# Editing a minibinder against a Sphingopyxis helix-destabilizing protein

The target was the helix-destabilizing protein from Sphingopyxis.

Target sequence: MKQKADFIITGRIGKIDAKEKVAHIDVATKYPYKDKDDNWKDRTVWNRVTLFKKQHERVTEIGVGDLVTFEGRVGQSSYERNGVRHYNVDLTVNDFTIERRKGEQATTTNDTPPAEDDDHVPF

Starting binder: STLSEDDLETFYFFAEAYIDQLREKRGEEREAKARETYDWFRENYGGSAYLIAFIKSLLMRVLREN

Every structure and binding outcome described here was predicted by computation rather than measured.

## 1. Phe14Tyr and Leu63Phe

With Phe14Tyr and Leu63Phe, the binder was predicted to bind worse, so the starting design remained the current lead. In helix 1, Phe14 had rested against target Arg12, Ile13, Gly14, Trp46 and Gly65; in helix 3, Leu63 had met target Phe123. Both edits added bulk, but the variant could not be placed reliably, and neither could be blamed alone.

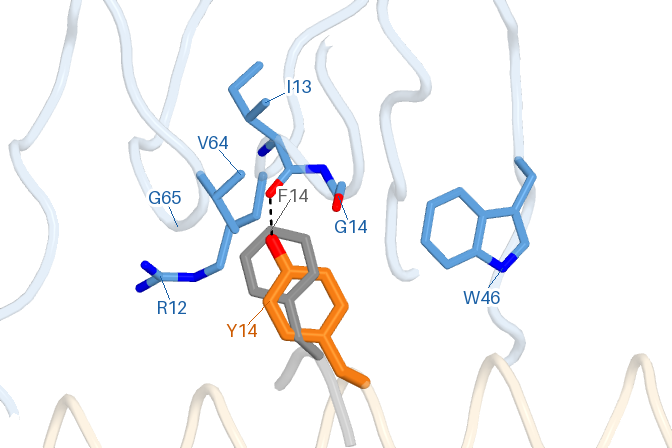
Phe14Tyr (old side chain gray, new orange) with target residues in blue, including Arg12, Trp46 and Gly65. Here and below, any dashes link polar atoms that lie close in one sampled model; only those that persist from model to model count as bonds in the text.

## 2. Phe14Leu and Trp40Ile

Phe14Leu and Trp40Ile together sent computed binding up sharply, and both were carried forward. Leu14 only grazed the target around Arg12 and Gly65. In helix 2, Trp40 had touched target Val64 and hydrogen-bonded to the target's Gly14 backbone, whereas Ile40 leaned on target Lys15.

The binder shifted: its Thr10 settled against target Arg12 and Gly65, and its Asp7 replaced Asp6 in bonding to the target's Gly103 backbone. Smaller aliphatic side chains may have seated the helices better against the target's strands, though the two contributions were not separated.

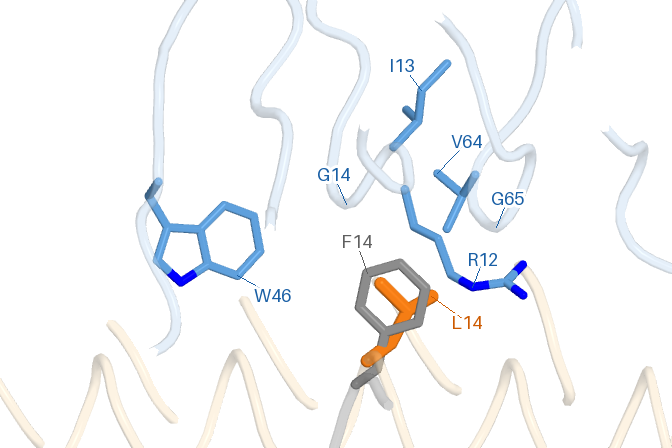
Phe14Leu with target Arg12, Ile13, Gly14, Val64 and Gly65.

## 3. Tyr18Arg and Asn44Gln

The variant carrying Tyr18Arg and Asn44Gln was predicted to bind far more weakly than the current lead. Tyr18, in helix 1, had lain against target Gly14 and Trp46, hydrogen-bonding to that glycine's backbone. Asn44, in helix 2, had touched target Val64 and made backbone hydrogen bonds with target Lys102 and Gln105. Replacing a ring with a charge near target Lys15 may have been costly, but two edits and no dependable structure left the cause open.

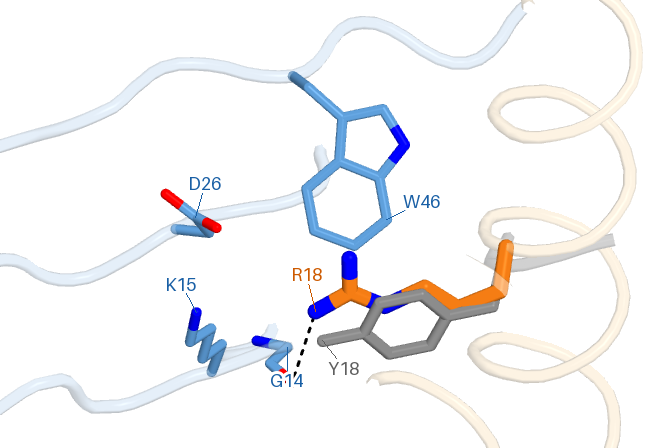
Tyr18Arg with target Gly14, Lys15, Asp26 and Trp46.

## 4. Phe13Tyr

Phe13Tyr left computed binding about the same and was not kept. Either ring, projecting from helix 1, fitted against target Arg12, Ala28 and Lys30. The hydroxyl added a hydrogen bond to the target's Ala28 backbone, perhaps only repaying the cost of leaving water.

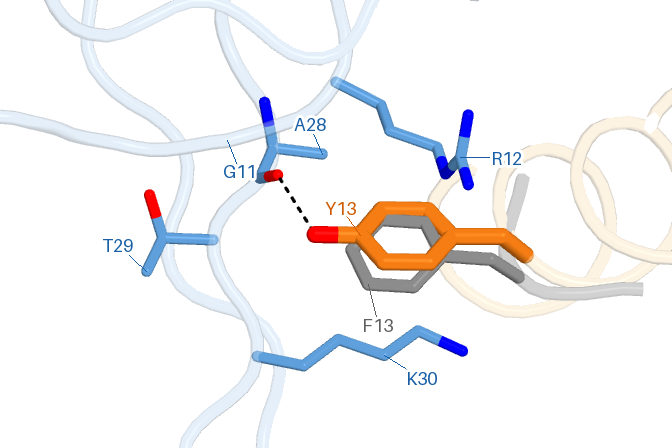
Phe13Tyr with target Arg12, Ala28 and Lys30.

## 5. Asp7Glu and Tyr50Ala

Combining Asp7Glu with Tyr50Ala made little difference to predicted binding, and the current lead stood. In helix 1, the longer Glu7 still touched target Gly103 but lost the hydrogen bond to its backbone. In helix 3, Ala50 gave up the tyrosine's contacts with target Asn110 and Pro114.

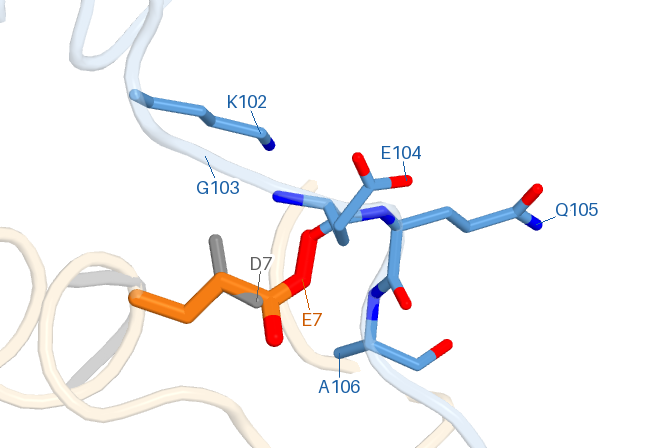
Asp7Glu with the target loop from Lys102 to Ala106.

## 6. Asp7Arg

Asp7Arg was predicted to bind about as well as the current lead and was set aside. Arg7 traded the bond to target Gly103 for contact with target Gln105 and a backbone-to-backbone hydrogen bond with target Lys102. Repulsion from that lysine may have offset any gain.

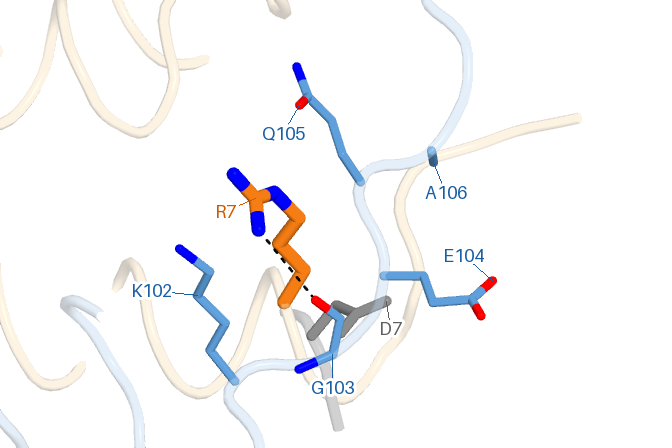
Asp7Arg with target Lys102, Gly103 and Gln105.

## 7. Leu63Ile

Computed binding held steady with Leu63Ile, which was not adopted. Near the end of helix 3, isoleucine made fuller contact with target Pro122 than leucine had. That proline lay almost at the target's C-terminus, where a probably mobile chain may offer little reward for packing.

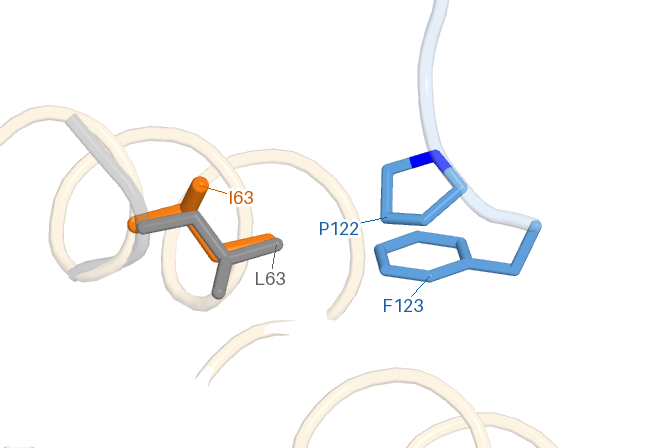
Leu63Ile with target Pro122 and Phe123.

## 8. Tyr18Trp and Gly47Leu

With Tyr18Trp and Gly47Leu, computed binding went down, and the pair was discarded. Trp18 touched target Gly14, Lys15 and Trp46 but lacked tyrosine's hydrogen bond. In a binder loop, Gly47 had brushed target Gln105, Ala106 and Thr107, while Leu47 found no lasting partner. Either the larger ring or the loss of glycine's flexibility could have been responsible.

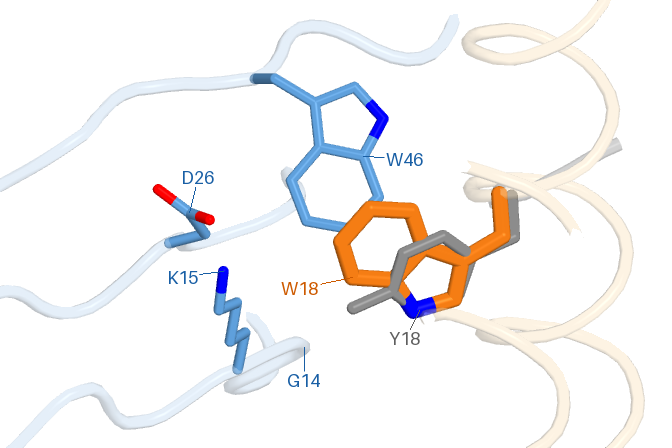
Tyr18Trp with target Gly14, Lys15 and Trp46.

## 9. Leu51Asn

The Leu51Asn variant was predicted to bind worse and was dropped. Neither residue consistently touched the target, so contacts did not explain the result. Asparagine, polar and a poor helix former, may have unsettled helix 3 or its packing within the binder.

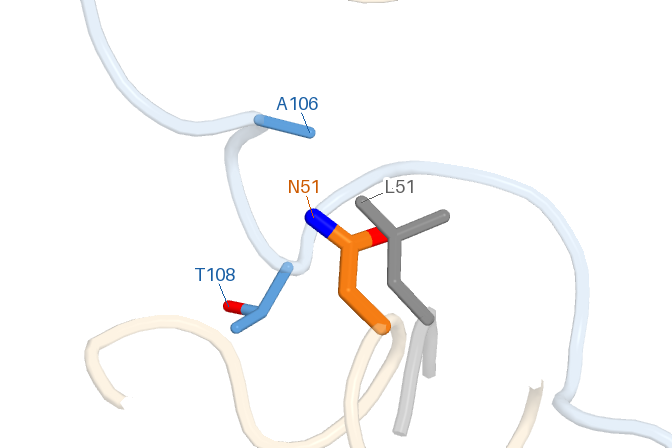
Leu51Asn with target Ala106 and Thr108.

## 10. Tyr50Ala

On its own, Tyr50Ala left predicted binding essentially unchanged, and the current lead stayed. Removing the ring again removed contacts with target Asn110 and Pro114, suggesting that they contributed little.

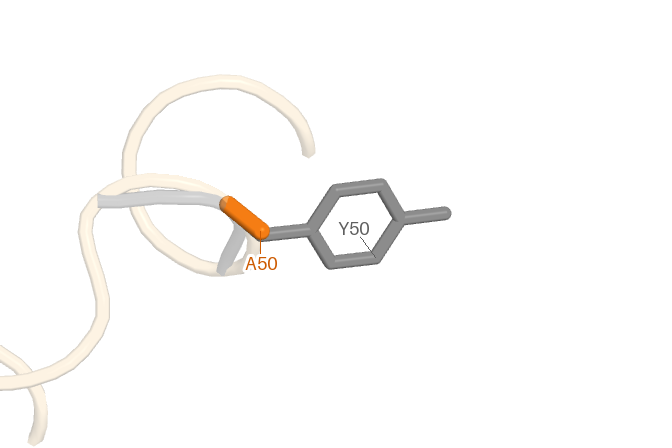
Tyr50Ala, with the old binder laid onto the new pose and no target residue close enough to draw.

## 11. Tyr50Leu

Tyr50Leu was also neutral for computed binding and was not retained. Leucine offered more hydrophobic surface than alanine, yet it likewise lost hold of target Asn110 and Pro114. Size seemed to matter little here.

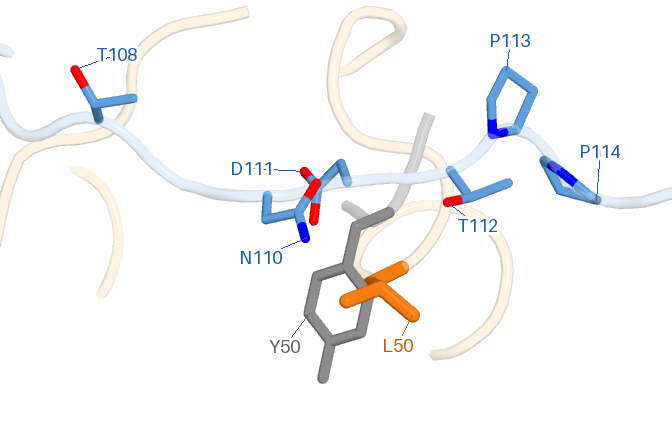
Tyr50Leu with target residues including Asn110, Pro113 and Pro114.

## 12. Asp6Gly

The Asp6Gly variant was predicted to bind more tightly and became the current lead. Asp6, early in helix 1, had no stable partner by this stage; Gly6 lightly touched the target loop from Lys102 to Gln105.

The binder moved, its Ser4 and Thr10 hydrogen-bonding to the backbones of target Gly103 and Lys102, respectively, and its Glu5 meeting target Gln105. Binder Asp7 lost its bond to target Gly103, and binder Tyr38 and Leu59 left target Phe123. Removing the side chain plausibly made room for the loop.

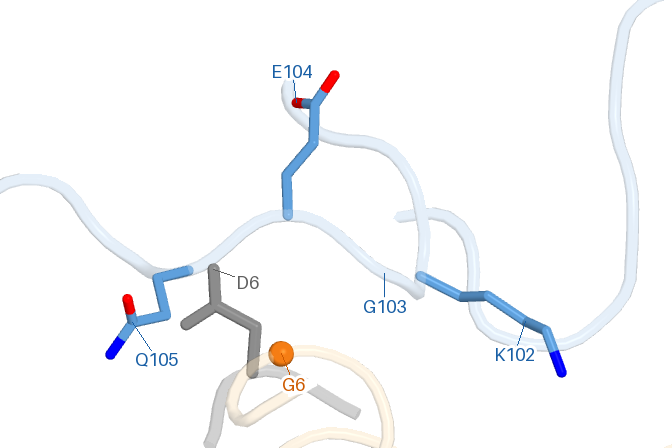
Asp6Gly with target Lys102 to Gln105, the old binder laid onto the new pose.

## 13. Phe13Tyr

Repeated on the new lead, Phe13Tyr again produced no clear change in computed binding and was left out. The ring kept its contacts with target Arg12, Ala28 and Lys30, and the added hydrogen bond to that alanine's backbone again brought no evident benefit.

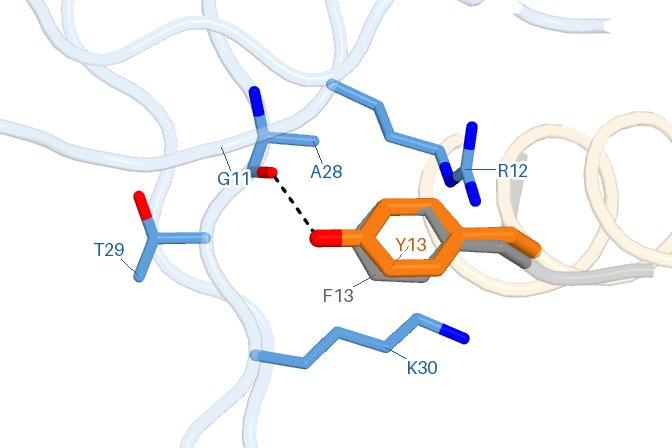
Phe13Tyr with target Gly11, Arg12, Ala28, Thr29 and Lys30.

## 14. Asn66Gln

Predicted binding stayed level after Asn66Gln, so the current lead was retained. Neither amide at the binder's C-terminus engaged the target steadily, although the pose shifted and binder Phe13 lost a backbone hydrogen bond with target Lys30.

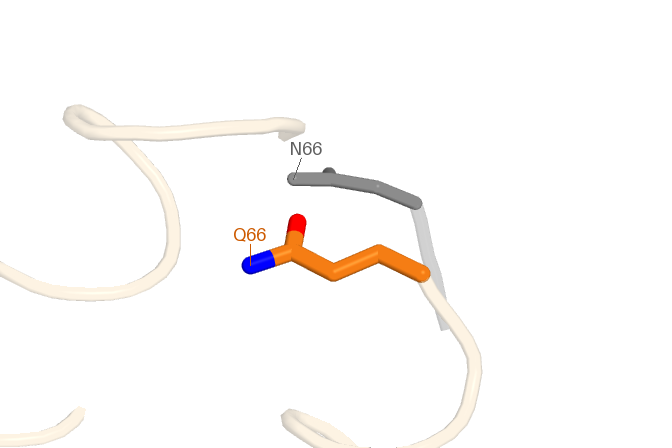
Asn66Gln, with no target residue near enough to draw.

## 15. Glu16Gln

Glu16Gln was predicted to bind much like the current lead and was not kept. In helix 1, Glu16 had formed a salt bridge with target Lys30 while lying near target Asp42. Neutral glutamine still touched the lysine but removed both attraction and repulsion, which may have cancelled out.

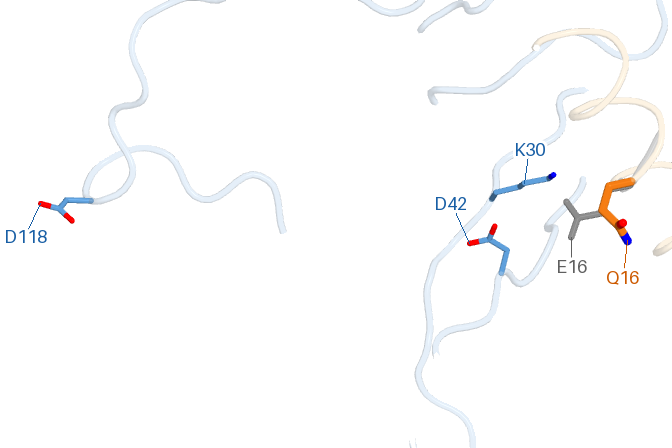
Glu16Gln with target Lys30, Asp42 and Asp118.

## 16. Gln21Met

With Gln21Met, computed binding went up, and the variant became the current lead. Both side chains reached from helix 1 to target Trp46, so no new partner accounted for the gain. Methionine's nonpolar, polarizable thioether probably suited the indole ring better than an amide did.

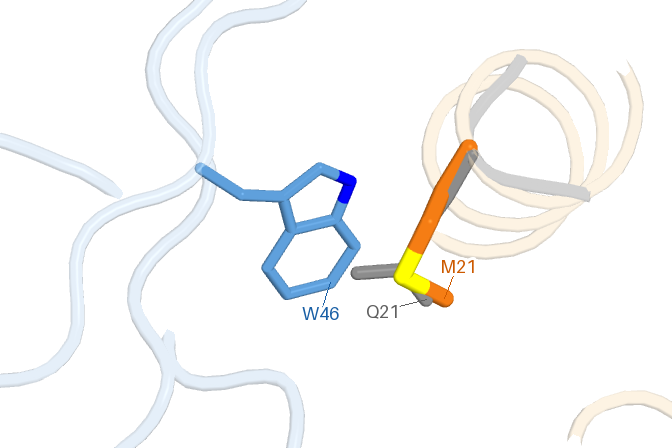
Gln21Met with target Trp46.

## 17. Tyr18Phe

Tyr18Phe scarcely altered predicted binding, and tyrosine stayed. Phenylalanine lost the hydrogen bond to the target's Gly14 backbone but still lay against target Gly14 and Trp46. The ring's fit therefore seemed more important than its hydroxyl.

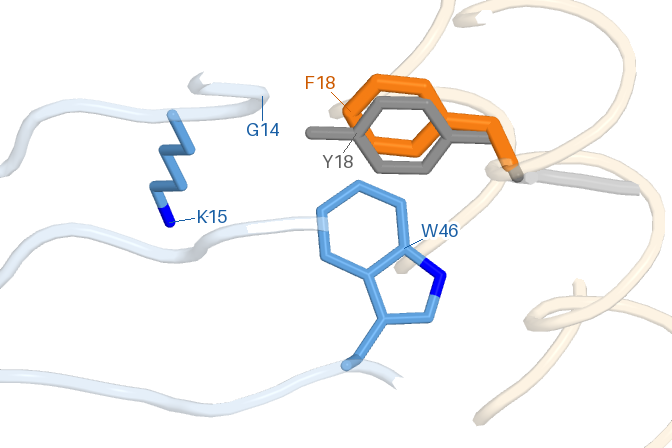
Tyr18Phe with target Gly14, Lys15 and Trp46.

## 18. Asp20Glu

Asp20Glu left computed binding about where it was and was not adopted. In helix 1, Asp20 already touched and hydrogen-bonded to target Thr44. The longer glutamate also reached that threonine's backbone and target Arg43, but binder Phe13 and Glu16 each lost some contact with target Lys30, possibly balancing the gain.

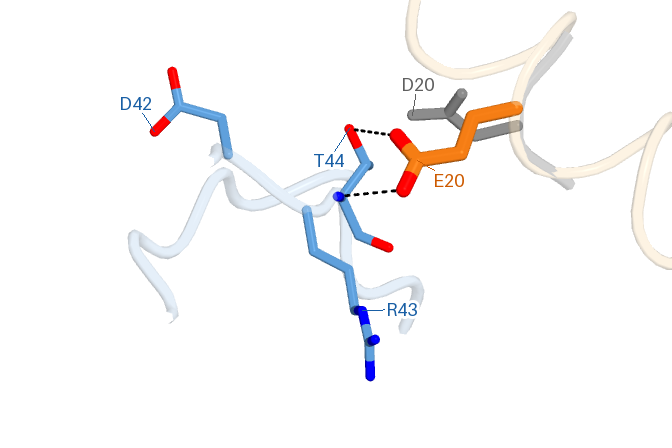
Asp20Glu with target Asp42, Arg43 and Thr44.

## What the target favored

The best design, variant 16, carried Asp6Gly, Phe14Leu, Gln21Met and Trp40Ile. It was predicted to bind far better than the start, with a confidently modelled interface.

Final binder: STLSEGDLETFYFLAEAYIDMLREKRGEEREAKARETYDIFRENYGGSAYLIAFIKSLLMRVLREN

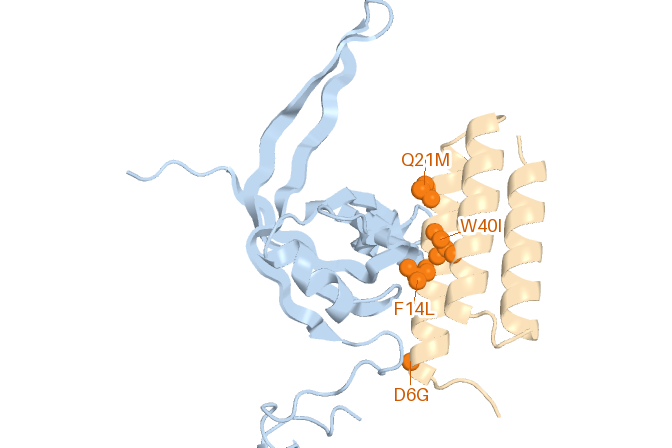
The final complex, with the target pale blue, the binder pale orange and side chains differing from the start as orange spheres.

The predictions favored an interface carried mainly by binder helix 1. This meant phenylalanine or tyrosine at 13 against target Arg12, Ala28 and Lys30, and either ring at 18, with Ala17 and nonpolar Met21, around target Trp46. Binder Thr10 and Asp20 supplied hydrogen bonds to target Arg12 and Thr44, respectively, while glycine at 6 suited the target loop around Gly103. From helix 2, Glu36 formed a salt bridge with target Lys15, and Asn44 touched target Val64.

The largest predicted gain came from jointly replacing aromatics at binder positions 14 and 40 with smaller aliphatic residues. The predictions disfavored asparagine at 51 and, as pairs, Phe14Tyr with Leu63Phe, Tyr18Arg with Asn44Gln, and Tyr18Trp with Gly47Leu. They gave little reward for extra hydrogen bonds from positions 13 and 20, or for contacts with the target's tail from Asn110 onward.